Nanobody design against an Actinomycetota response regulator

The target is a DNA-binding response regulator from Actinomycetota.

Target sequence: MTSLVIASAATLVHVGLSATLGAAPDLVLVGTASTGAQARTLVADLDPDLVLIESHLYDEDPLALAAGLRQDAPHRGVVLIGAGDGQQTVAALEAGLSAYLPSSATVEMLLATIRHAAVAPGSFTAPDLARALRSRYQERQTLSPREGEVLRHLRTGASLSHIAQTLLVSESTVKTYVSRVYDKLGVHDRTQALAAAARVGLL

Starting nanobody, numbered sequentially along the chain: EVQLVESGGGLVQAGGSLRLFCAASGFTLSGDDVAWLRQAPGKRREWVALIEDDGDTFYADSVKDRFTISRDNAKNTVSLQMNSLKPEDTAIYFCARILGSRISLWGQGTQVTVSS

Structure prediction before any mutation:
């Protein structure tokens, strides 16, 4: 028997999770909280095997709550439910959580994740984990459409005033784009920028 | 038994180099994604590098251009070459097998200490 506490500010989440868990005879819902403060009190009083935290808590950051509850007790599984984005996936992994699931997760995935997190709280489960790690790397290399246009003109040897005329913006605006391109590529001049962009396939 | 074992950690001067190894036993790494993570004392775990089953590699900003992850499928290993080491690279380094949607296996870790 695995004891659970649910934390969510959303009434429909409480109802849906309670019904789902009630159909699983190995899982026992021992408390529900609508705030982070209530969740901390329930967890301290009940010492559940697992805490399921939905990402919409209004009194504190759900990730910080989850990390703290995980850190306080190595035996405790902590699962965060959120929007399913890759940045939150990596953040949950780095915070030491047991899992991160999107709210669109199937009932089957939710129950399997809860059961695994309860017996292996030091593990980590999240959909598309390798993709999330890869996306964190690739996001740093992503230029905006305007930044990409500016970079392509820099390759041709065009002056900043020529680029400004071509793109129908001020020269001051072009300098801003150039600065952003250099920052995103981690460089300080045009020669370095073109070399860096070529290495990552932007040119 | 199925396990990952890290090796190659140690004490090194700032600016120096180390190579870490992650060896799999009881299973074959060649179909899996493998990540390196690290944890310094009193800090959260930090993702360091990823090598995918097809050989593509990806790195955290803090180690980009200094660290290189590679795999040797014939030896059933993944390695992490660490160059230009800094004191802030001091941590326990873990390799992790990623299978589908989860880290299915963690190594026990190897200590890297970089003195200033």
């Amino acid at each position: 028997m695995t004891s659970l506490v649910i934390a969510s500010a959303a009434t429909l989440v409480h109802v849906g999770l309670s019904a789902t868990l009630g159909a699983a005879p190995d899982l026992v819902l021992v408390g529900t909280a609508s705030t982070g403060a209530q969740a901390r009190t329930l967890v301290a009083d009940l010492d559940p095997d697992l805490v399921l935290i939905e990402s919409h808590l209004y009194d504190e950051d759900p990730l910080a709550l989850a990390a703290g509850l995980r850190q306080d007790a190595p035996h405790r599984g902590v699962v965060l439910i959120g929007a399913g984005d890759g940045q939150q996936t990596v953040a949950a992994l780095e915070a030491g959580l047991s899992a991160y699931l999107p709210s669109s997760a199937t009932v089957e995935m939710l129950l399997a994740t809860i059961r695994h997190a309860a017996v292996a709280p030091g593990s980590f489960t999240a959909p598309d984990l390798a993709r999330a790690l890869r996306s964190r790397y690739q996001e740093r290399q992503t230029l905006s459409p305007r930044e990409g246009e500016v970079l392509r003109h820099l390759r041709t040897g065009a002056s900043l005033s020529h680029i400004a005329q071509t793109l129908l913006v001020s020269e001051s605006t072009v300098k801003t784009y150039v600065s952003r391109v250099y920052d995103k590529l981690g460089v300080h001049d045009r020669t370095q920028a073109l070399a860096a962009a070529a290495r990552v396939g932007l040119l | 038994e199925v396990q990952l074992v890290e090796s190659g950690g140690g004490l090194v001067q700032a600016g120096g180099s180390l190579r870490l190894f992650c060896a799999a036993s009881g299973f074959t790494l060649s179909g899996d994604d493998v990540a390196w993570l690290r944890q310094a004392p009193g800090k959260r775990r930090e993702w360091v590098a990823l090598i995918e089953d097809d050989g593509d590699t990806f790195y955290a900003d803090s180690v980009k251009d200094r660290f290189t992850i590679s795999r040797d499928n014939a030896k059933n290993t993944v390695s992490l070459q660490m160059n230009s080491l800094k004191p802030e690279d001091t941590a326990i380094y873990f390799c992790a097998r990623i299978l589908g949607s989860r880290i299915s296996l963690w190594g026990q870790g190897t200590q890297v200490t970089v003195s200033s």

All structures and shifts in binding described here are computational predictions, and none was checked by experiment.

Trial 1. The binder received Y59→V/I98→F/R102→W. In CDR2, Y59 had rested against target Y137, while in CDR3, I98 touched target L129 and R102 touched target T125. Predicted binding was weaker, and the starting design remained the current lead. The variant could not be placed reliably, so crowding by the larger CDR3 rings is only a possible explanation.

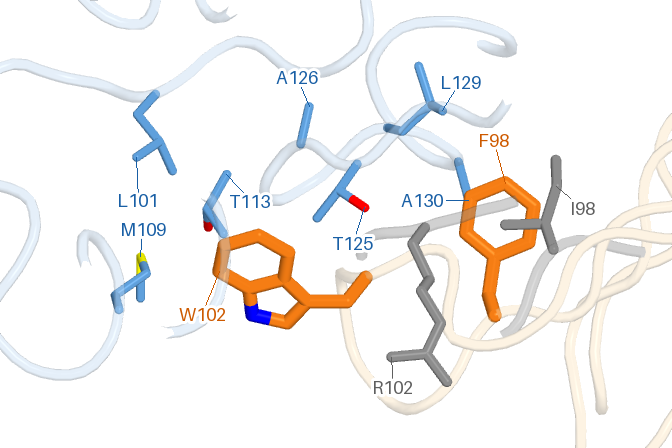
Binder R102→W and I98→F near target T125 and L129, with old side chains gray, new ones orange and target residues blue. These views use one predicted model apiece and draw its polar contacts as dashes; the discussion ignores those that don't recur across predictions.

Trial 2. Y59→N/S101→T/R102→E altered the binder's contacts with target Y137, P127 and T125, respectively. S101, in CDR3, also made a backbone-to-backbone hydrogen bond with target A126. The combination was predicted to be deleterious. No dependable complex emerged, and the charge reversal at 102 could not be separated from the other changes.

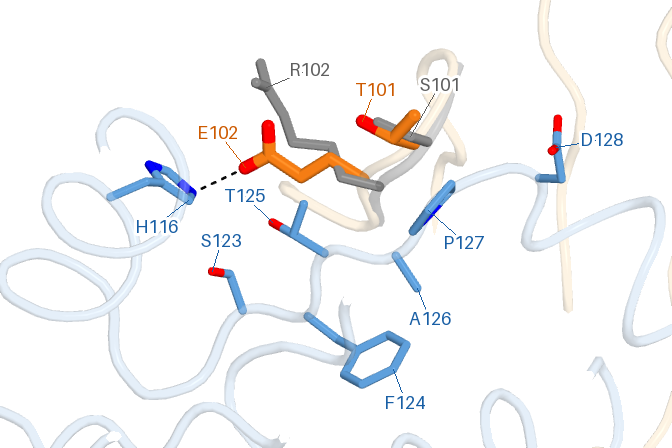
Binder S101→T and R102→E beside target T125, A126 and P127.

Trial 3. Next came Y59→R/G100→L/I103→L. Binder Y59 lay against target Y137, and G100 grazed target L129. Binder I103 contacted L129 and paired its backbone with target F124. The set was predicted to be neutral and was not kept. L103 preserved both interactions and reached target L93, suggesting that this hydrophobic patch accepts either isomer. R59 only brushed Y137, and L100 found no consistent partner.

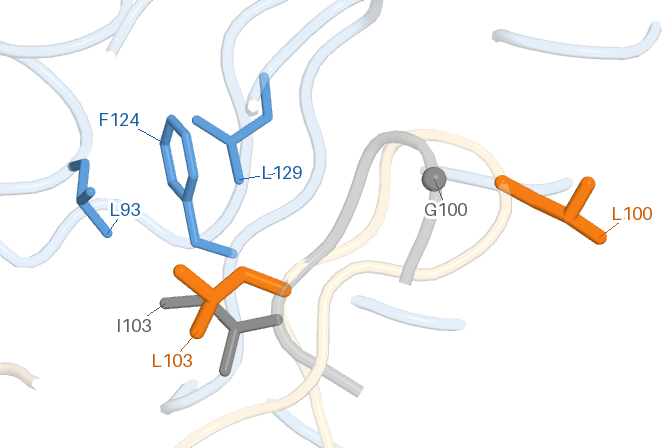
Binder I103→L and G100→L with target L93, F124 and L129.

Trial 4. F58→W/I98→L changed the CDR2 ring lying against target R134, Y137 and Q138, together with the binder's contact to target L129. The predicted effect was negative. The binding mode became uncertain; since both changes preserved chemical class, side-chain shape may matter at one or both sites.

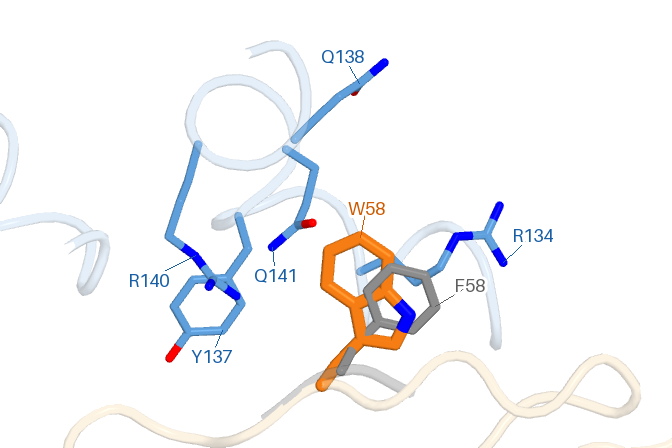
Binder F58→W near target R134, Y137 and Q138.

Trial 5. In L50→I/Y59→K/I98→T, the CDR2 leucine being replaced sat against target A130 and L133, while binder Y59 and I98 met target Y137 and L129. This was predicted to be strongly damaging. No trustworthy arrangement was found, although a polar threonine would plausibly cover L129 less well than isoleucine.

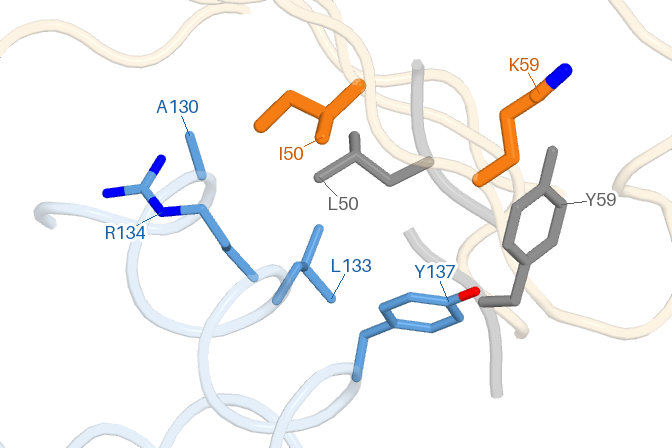
Binder L50→I and Y59→K alongside target A130, L133 and Y137.

Trial 6. L50→F/S101→E/I103→L involved binder residues touching target A130 and L133, A126 and P127, and F124 and L129, respectively. The changes were predicted to be tolerated, with no real gain, and the current lead stayed. All those contacts survived, and L103 again reached target L93. Binder R45 also met target G96, and binder R102 hydrogen-bonded to target H116. The backbone bonds at 101 and 103 need no particular side-chain group, which may explain their persistence.

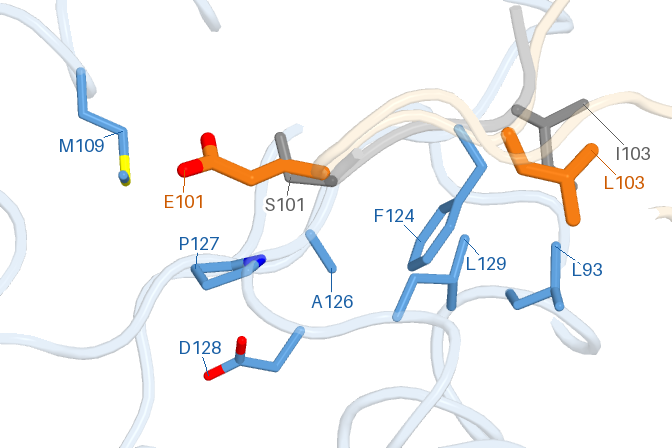
Binder S101→E and I103→L near target L93, F124, P127 and L129.

Trial 7. E52→N/F58→Y/Y59→Q fell entirely within CDR2. Binder E52 formed a salt bridge with target R134, F58 lay against target R134, Y137 and Q138, and Y59 shared Y137. Predicted binding was much weaker. The complex was too uncertain to read, but asparagine cannot form a salt bridge, making the lost charge a reasonable suspect.

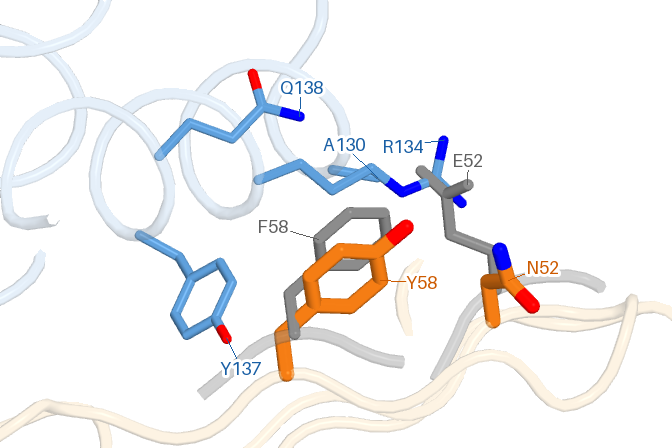
Binder F58→Y and E52→N facing target R134, Y137 and Q138.

Trial 8. L50→F/I103→Y put rings where the binder had aliphatic contacts, with target A130 and L133 at 50 and with target L129 at 103, beside the backbone bond to target F124. The pair was predicted to be deleterious. It gave no convincing binding mode. Because F50 had been accommodated in trial 6, the bulky tyrosine seems the likelier cause.

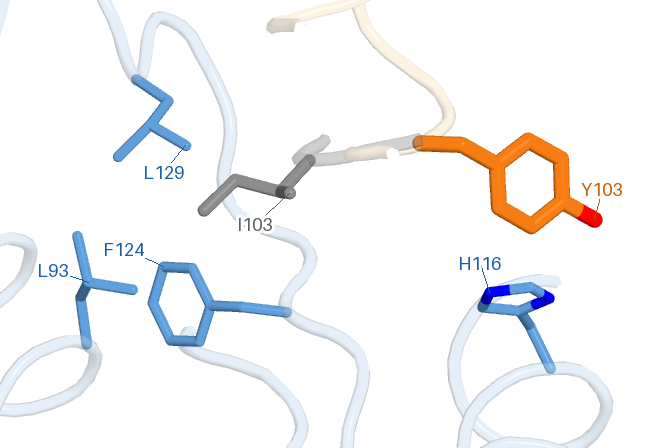
Binder I103→Y, overlaid on the earlier design's pose, near target L93, F124 and L129.

Trial 9. F58→H/Y59→T/S101→I replaced both binder rings next to target Y137, along with the serine at target A126 and P127. The predicted effect was negative. With the binder's position unresolved, the cause stayed unclear, though histidine and threonine offer less nonpolar surface than the residues they replaced.

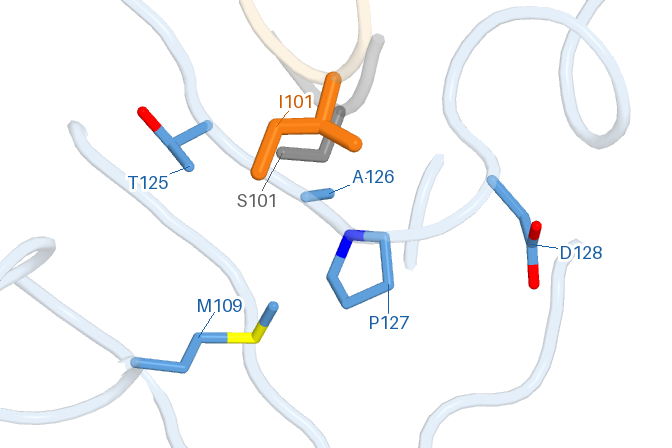
Binder S101→I beside target A126 and P127.

Trial 10. Y59→Q/I98→R exchanged the binder side chains touching target Y137 and L129. The variant was predicted to be highly damaging. There was no reliable complex to inspect, but a long, charged arginine would be expected to suit L129 poorly. Q59 may also have contributed.

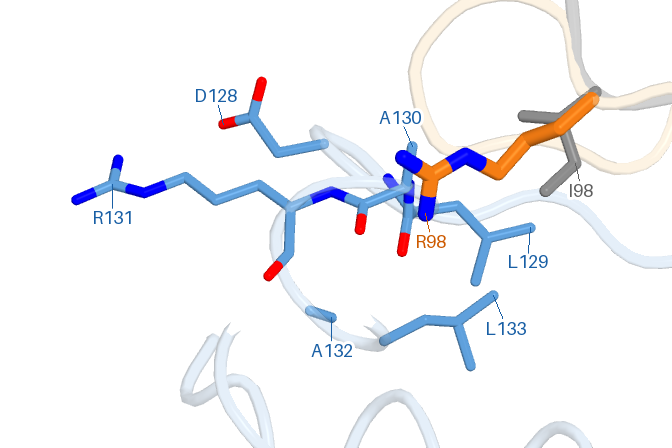
Binder I98→R, overlaid on the earlier design's pose, near target L129, A130 and L133.

Trial 11. L50→A/F58→P altered the CDR2 residues covering the target helix from A130 and L133 to R134, Y137 and Q138. Predicted binding came out far weaker. The variant lacked a well-defined orientation. Both changes removed hydrophobic bulk, and proline may additionally have distorted the binder's strand.

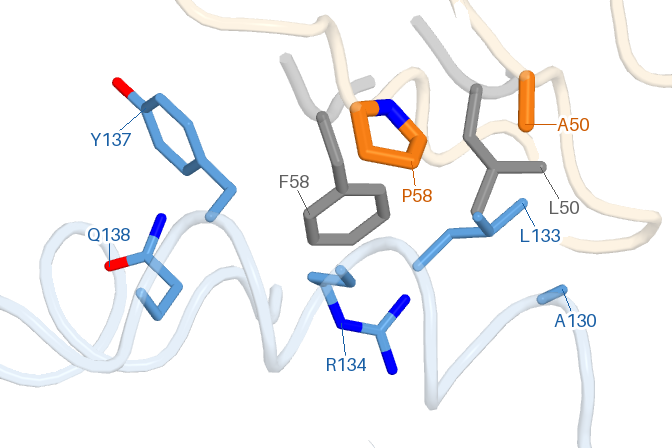
Binder F58→P and L50→A along target A130, L133, R134 and Y137.

Trial 12. D33→S/E52→D/I103→V shortened side chains in every CDR. Binder D33 skimmed target A130, E52 paired with target R134, and I103 met target F124 and L129. The predicted effect was strongly negative. No credible complex resulted. Aspartate kept the charge and valine the hydrophobicity, so reach may matter, though the loss of D33 could also be responsible.

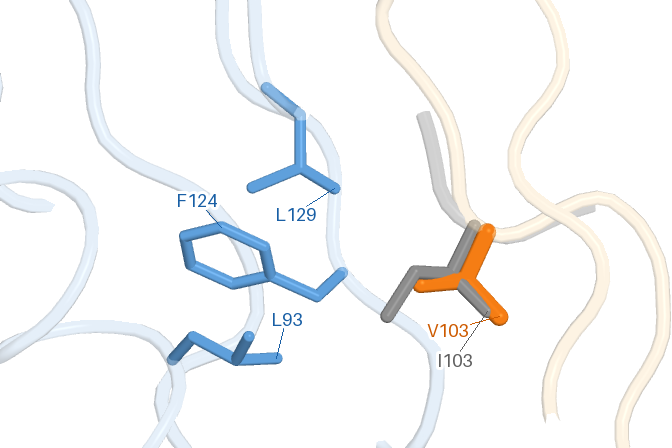
Binder I103→V with target L93, F124 and L129.

Trial 13. Y59→D/S101→M replaced the binder tyrosine against target Y137 and the serine at target A126 and P127. The pair was predicted to be beneficial and became the current lead. D59 formed a salt bridge with target R140, which binder D61 had already engaged in the starting design. M101 kept the backbone bond to A126 and spread across target M109, T125 and P127, while binder R102 gained hydrogen bonds to target H116 and T125. Charge pairing and a flexible nonpolar chain could both have helped, but neither change was tested alone.

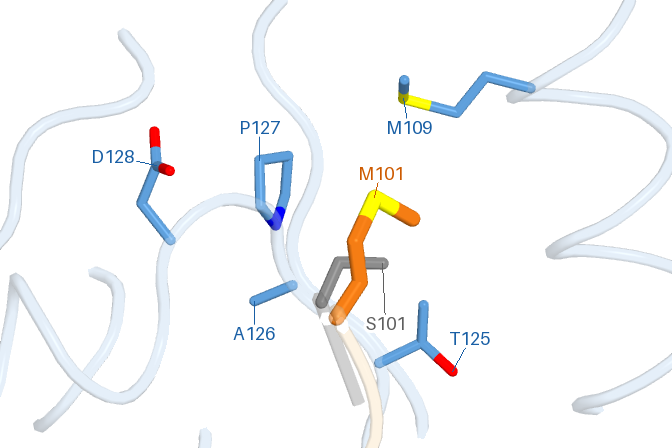
Binder S101→M among target M109, T125, A126 and P127.

Trial 14. F58→M/M101→Y/R102→Y was then made in the current lead. Binder F58 touched target R134 and Y137, M101 covered target M109 and T125 through P127, and R102 hydrogen-bonded to target H116 and T125. The set was predicted to be severely deleterious. Its placement was uncertain; adjacent rigid tyrosines may have fitted poorly where flexible chains had been, and the ring at 58 was gone too.

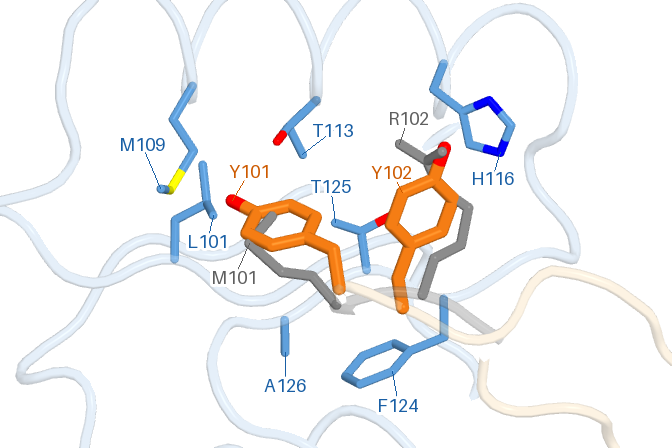
Binder M101→Y and R102→Y, overlaid on the earlier design's pose, near target M109, H116 and T125.

Trial 15. D59→I/R102→H changed the binder's salt-bridge partner for target R140 and the arginine linking target H116 and T125. Predicted binding was much weaker. I59 made only a glancing contact with target Y137, and H102 held T125 but no longer reached H116. Binder D61 also stopped lying against R140, and binder R45 lost its hydrogen bond to the target L93 backbone. Weakened polar anchoring in both CDR2 and CDR3 probably contributed.

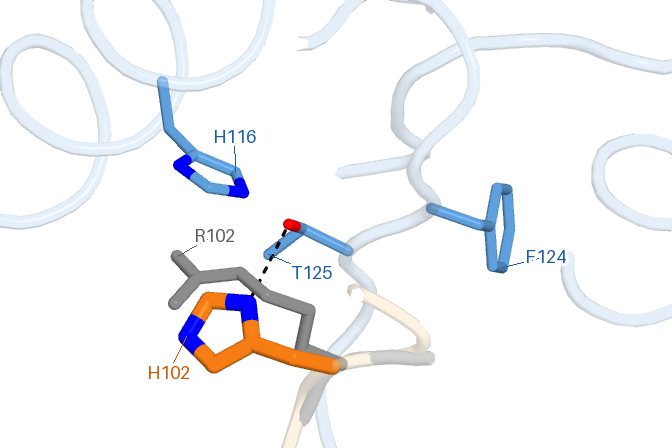
Binder R102→H beside target H116 and T125.

Trial 16. L29→I/L99→Q/S104→E changed one CDR1 and two CDR3 residues, none of which consistently touched the target. The combination was predicted to be highly advantageous and became the current lead. E104 lay against target H116 and hydrogen-bonded to it, while binder R102 gave up its own hydrogen bond to that histidine. Glutamate's reach and its ability to accept a hydrogen bond offer a likely explanation. I29 and Q99 stayed off the interface, though they may have influenced loop shape.

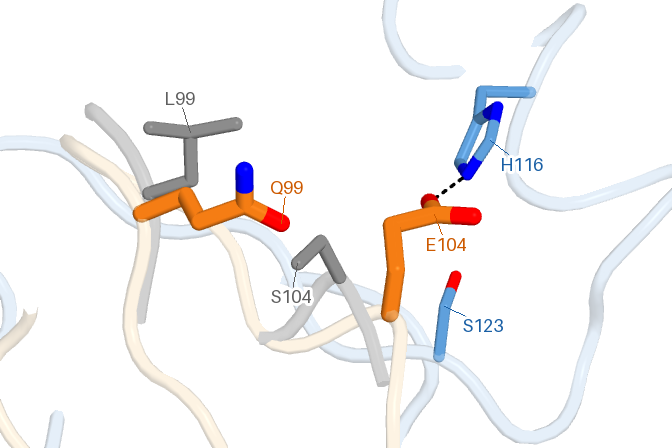
Binder S104→E and L99→Q with target H116 and S123.

Trial 17. F58→R/R102→H/E104→N addressed the binder ring against target R134 and Y137, the arginine at target H116 and T125, and the glutamate bonded to H116. The predicted effect was strongly negative. R58 still touched R134 but left Y137 and brought positive charge close to target R136. H102 held only T125, N104 merely grazed target S123, and binder D61 lost its salt bridge with target R140. Repulsion from the arginine-rich helix and release of H116 were both plausible causes.

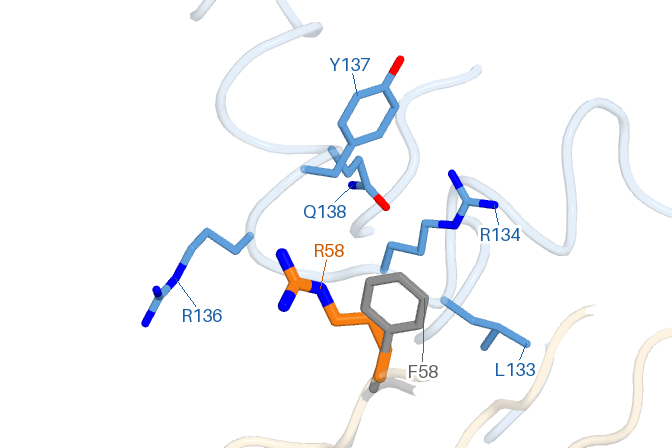
Binder F58→R near target R134, R136 and Y137.

Trial 18. L50→Y/T57→A/F58→Y returned to CDR2, where binder L50 now touched only target L133, T57 had no regular partner, and F58 met target R134 and Y137. Predicted binding was stronger, and the variant became the current lead. Y50 covered target A130 as well as L133, Y58 kept the phenylalanine's contacts, and A57 stayed clear of the target. Binder E52 lay less closely against R134 but kept its salt bridge, and binder I103 lost a contact with target L93. The larger ring at 50 may have filled the site better, although no change was isolated. The presence of Y58 here suggests it was not the main problem in trial 7.

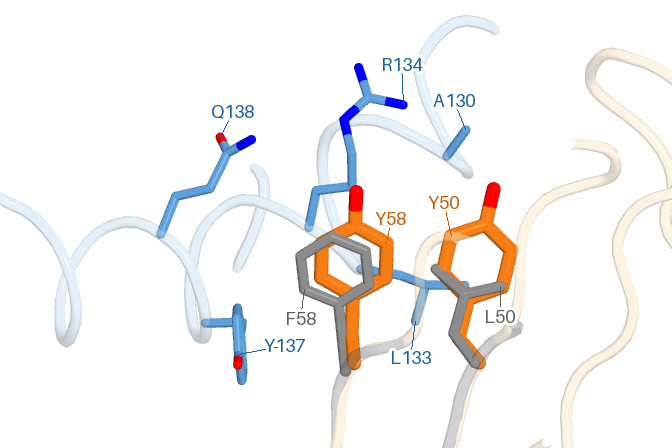
Binder L50→Y and F58→Y against target A130, L133, R134 and Y137.

The best design overall came from trial 18 and carried L29→I/L50→Y/T57→A/F58→Y/Y59→D/L99→Q/S101→M/S104→E. Its interface was modelled with confidence, and its predicted binding was much stronger than that of the starting nanobody.

Final sequence: EVQLVESGGGLVQAGGSLRLFCAASGFTISGDDVAWLRQAPGKRREWVAYIEDDGDAYDADSVKDRFTISRDNAKNTVSLQMNSLKPEDTAIYFCARIQGMRIELWGQGTQVTVSS

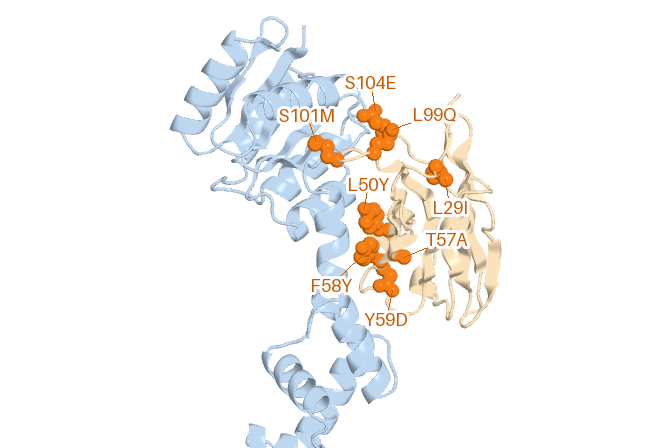
The whole final complex, with the target pale blue, the binder pale orange and side chains that differ from the start as orange spheres.

Along the target helix from L129 to R140, the predictions favored nonpolar cover combined with acidic partners for the arginines. That meant binder isoleucine at 98 against target L129, tyrosine at 50 over target A130 and L133, and phenylalanine or tyrosine at 58 against target R134 and Y137. Binder E52 paired with target R134, and D59 and D61 with target R140, although binder K64 remained near R140 with a like charge.

At the target loop from F124 to P127, the predictions favored backbone pairing through binder positions 101 and 103, with methionine at 101 reaching target M109 and isoleucine or leucine at 103. Arginine at 102 and glutamate at 104 engaged target T125 and H116. Binder framework residues R44, R45, W47 and W106, never varied, contacted the target's L93 to A95 stretch, with W47 also touching L133 and W106 bonding to the G122 backbone.

The predictions disfavored every variant that replaced binder E52, I98 or R102, as well as those with positive charge or a non-aromatic residue at 58, or with tyrosine at 101 or 103. Since every trial combined changes, these preferences remain inferences about the individual positions.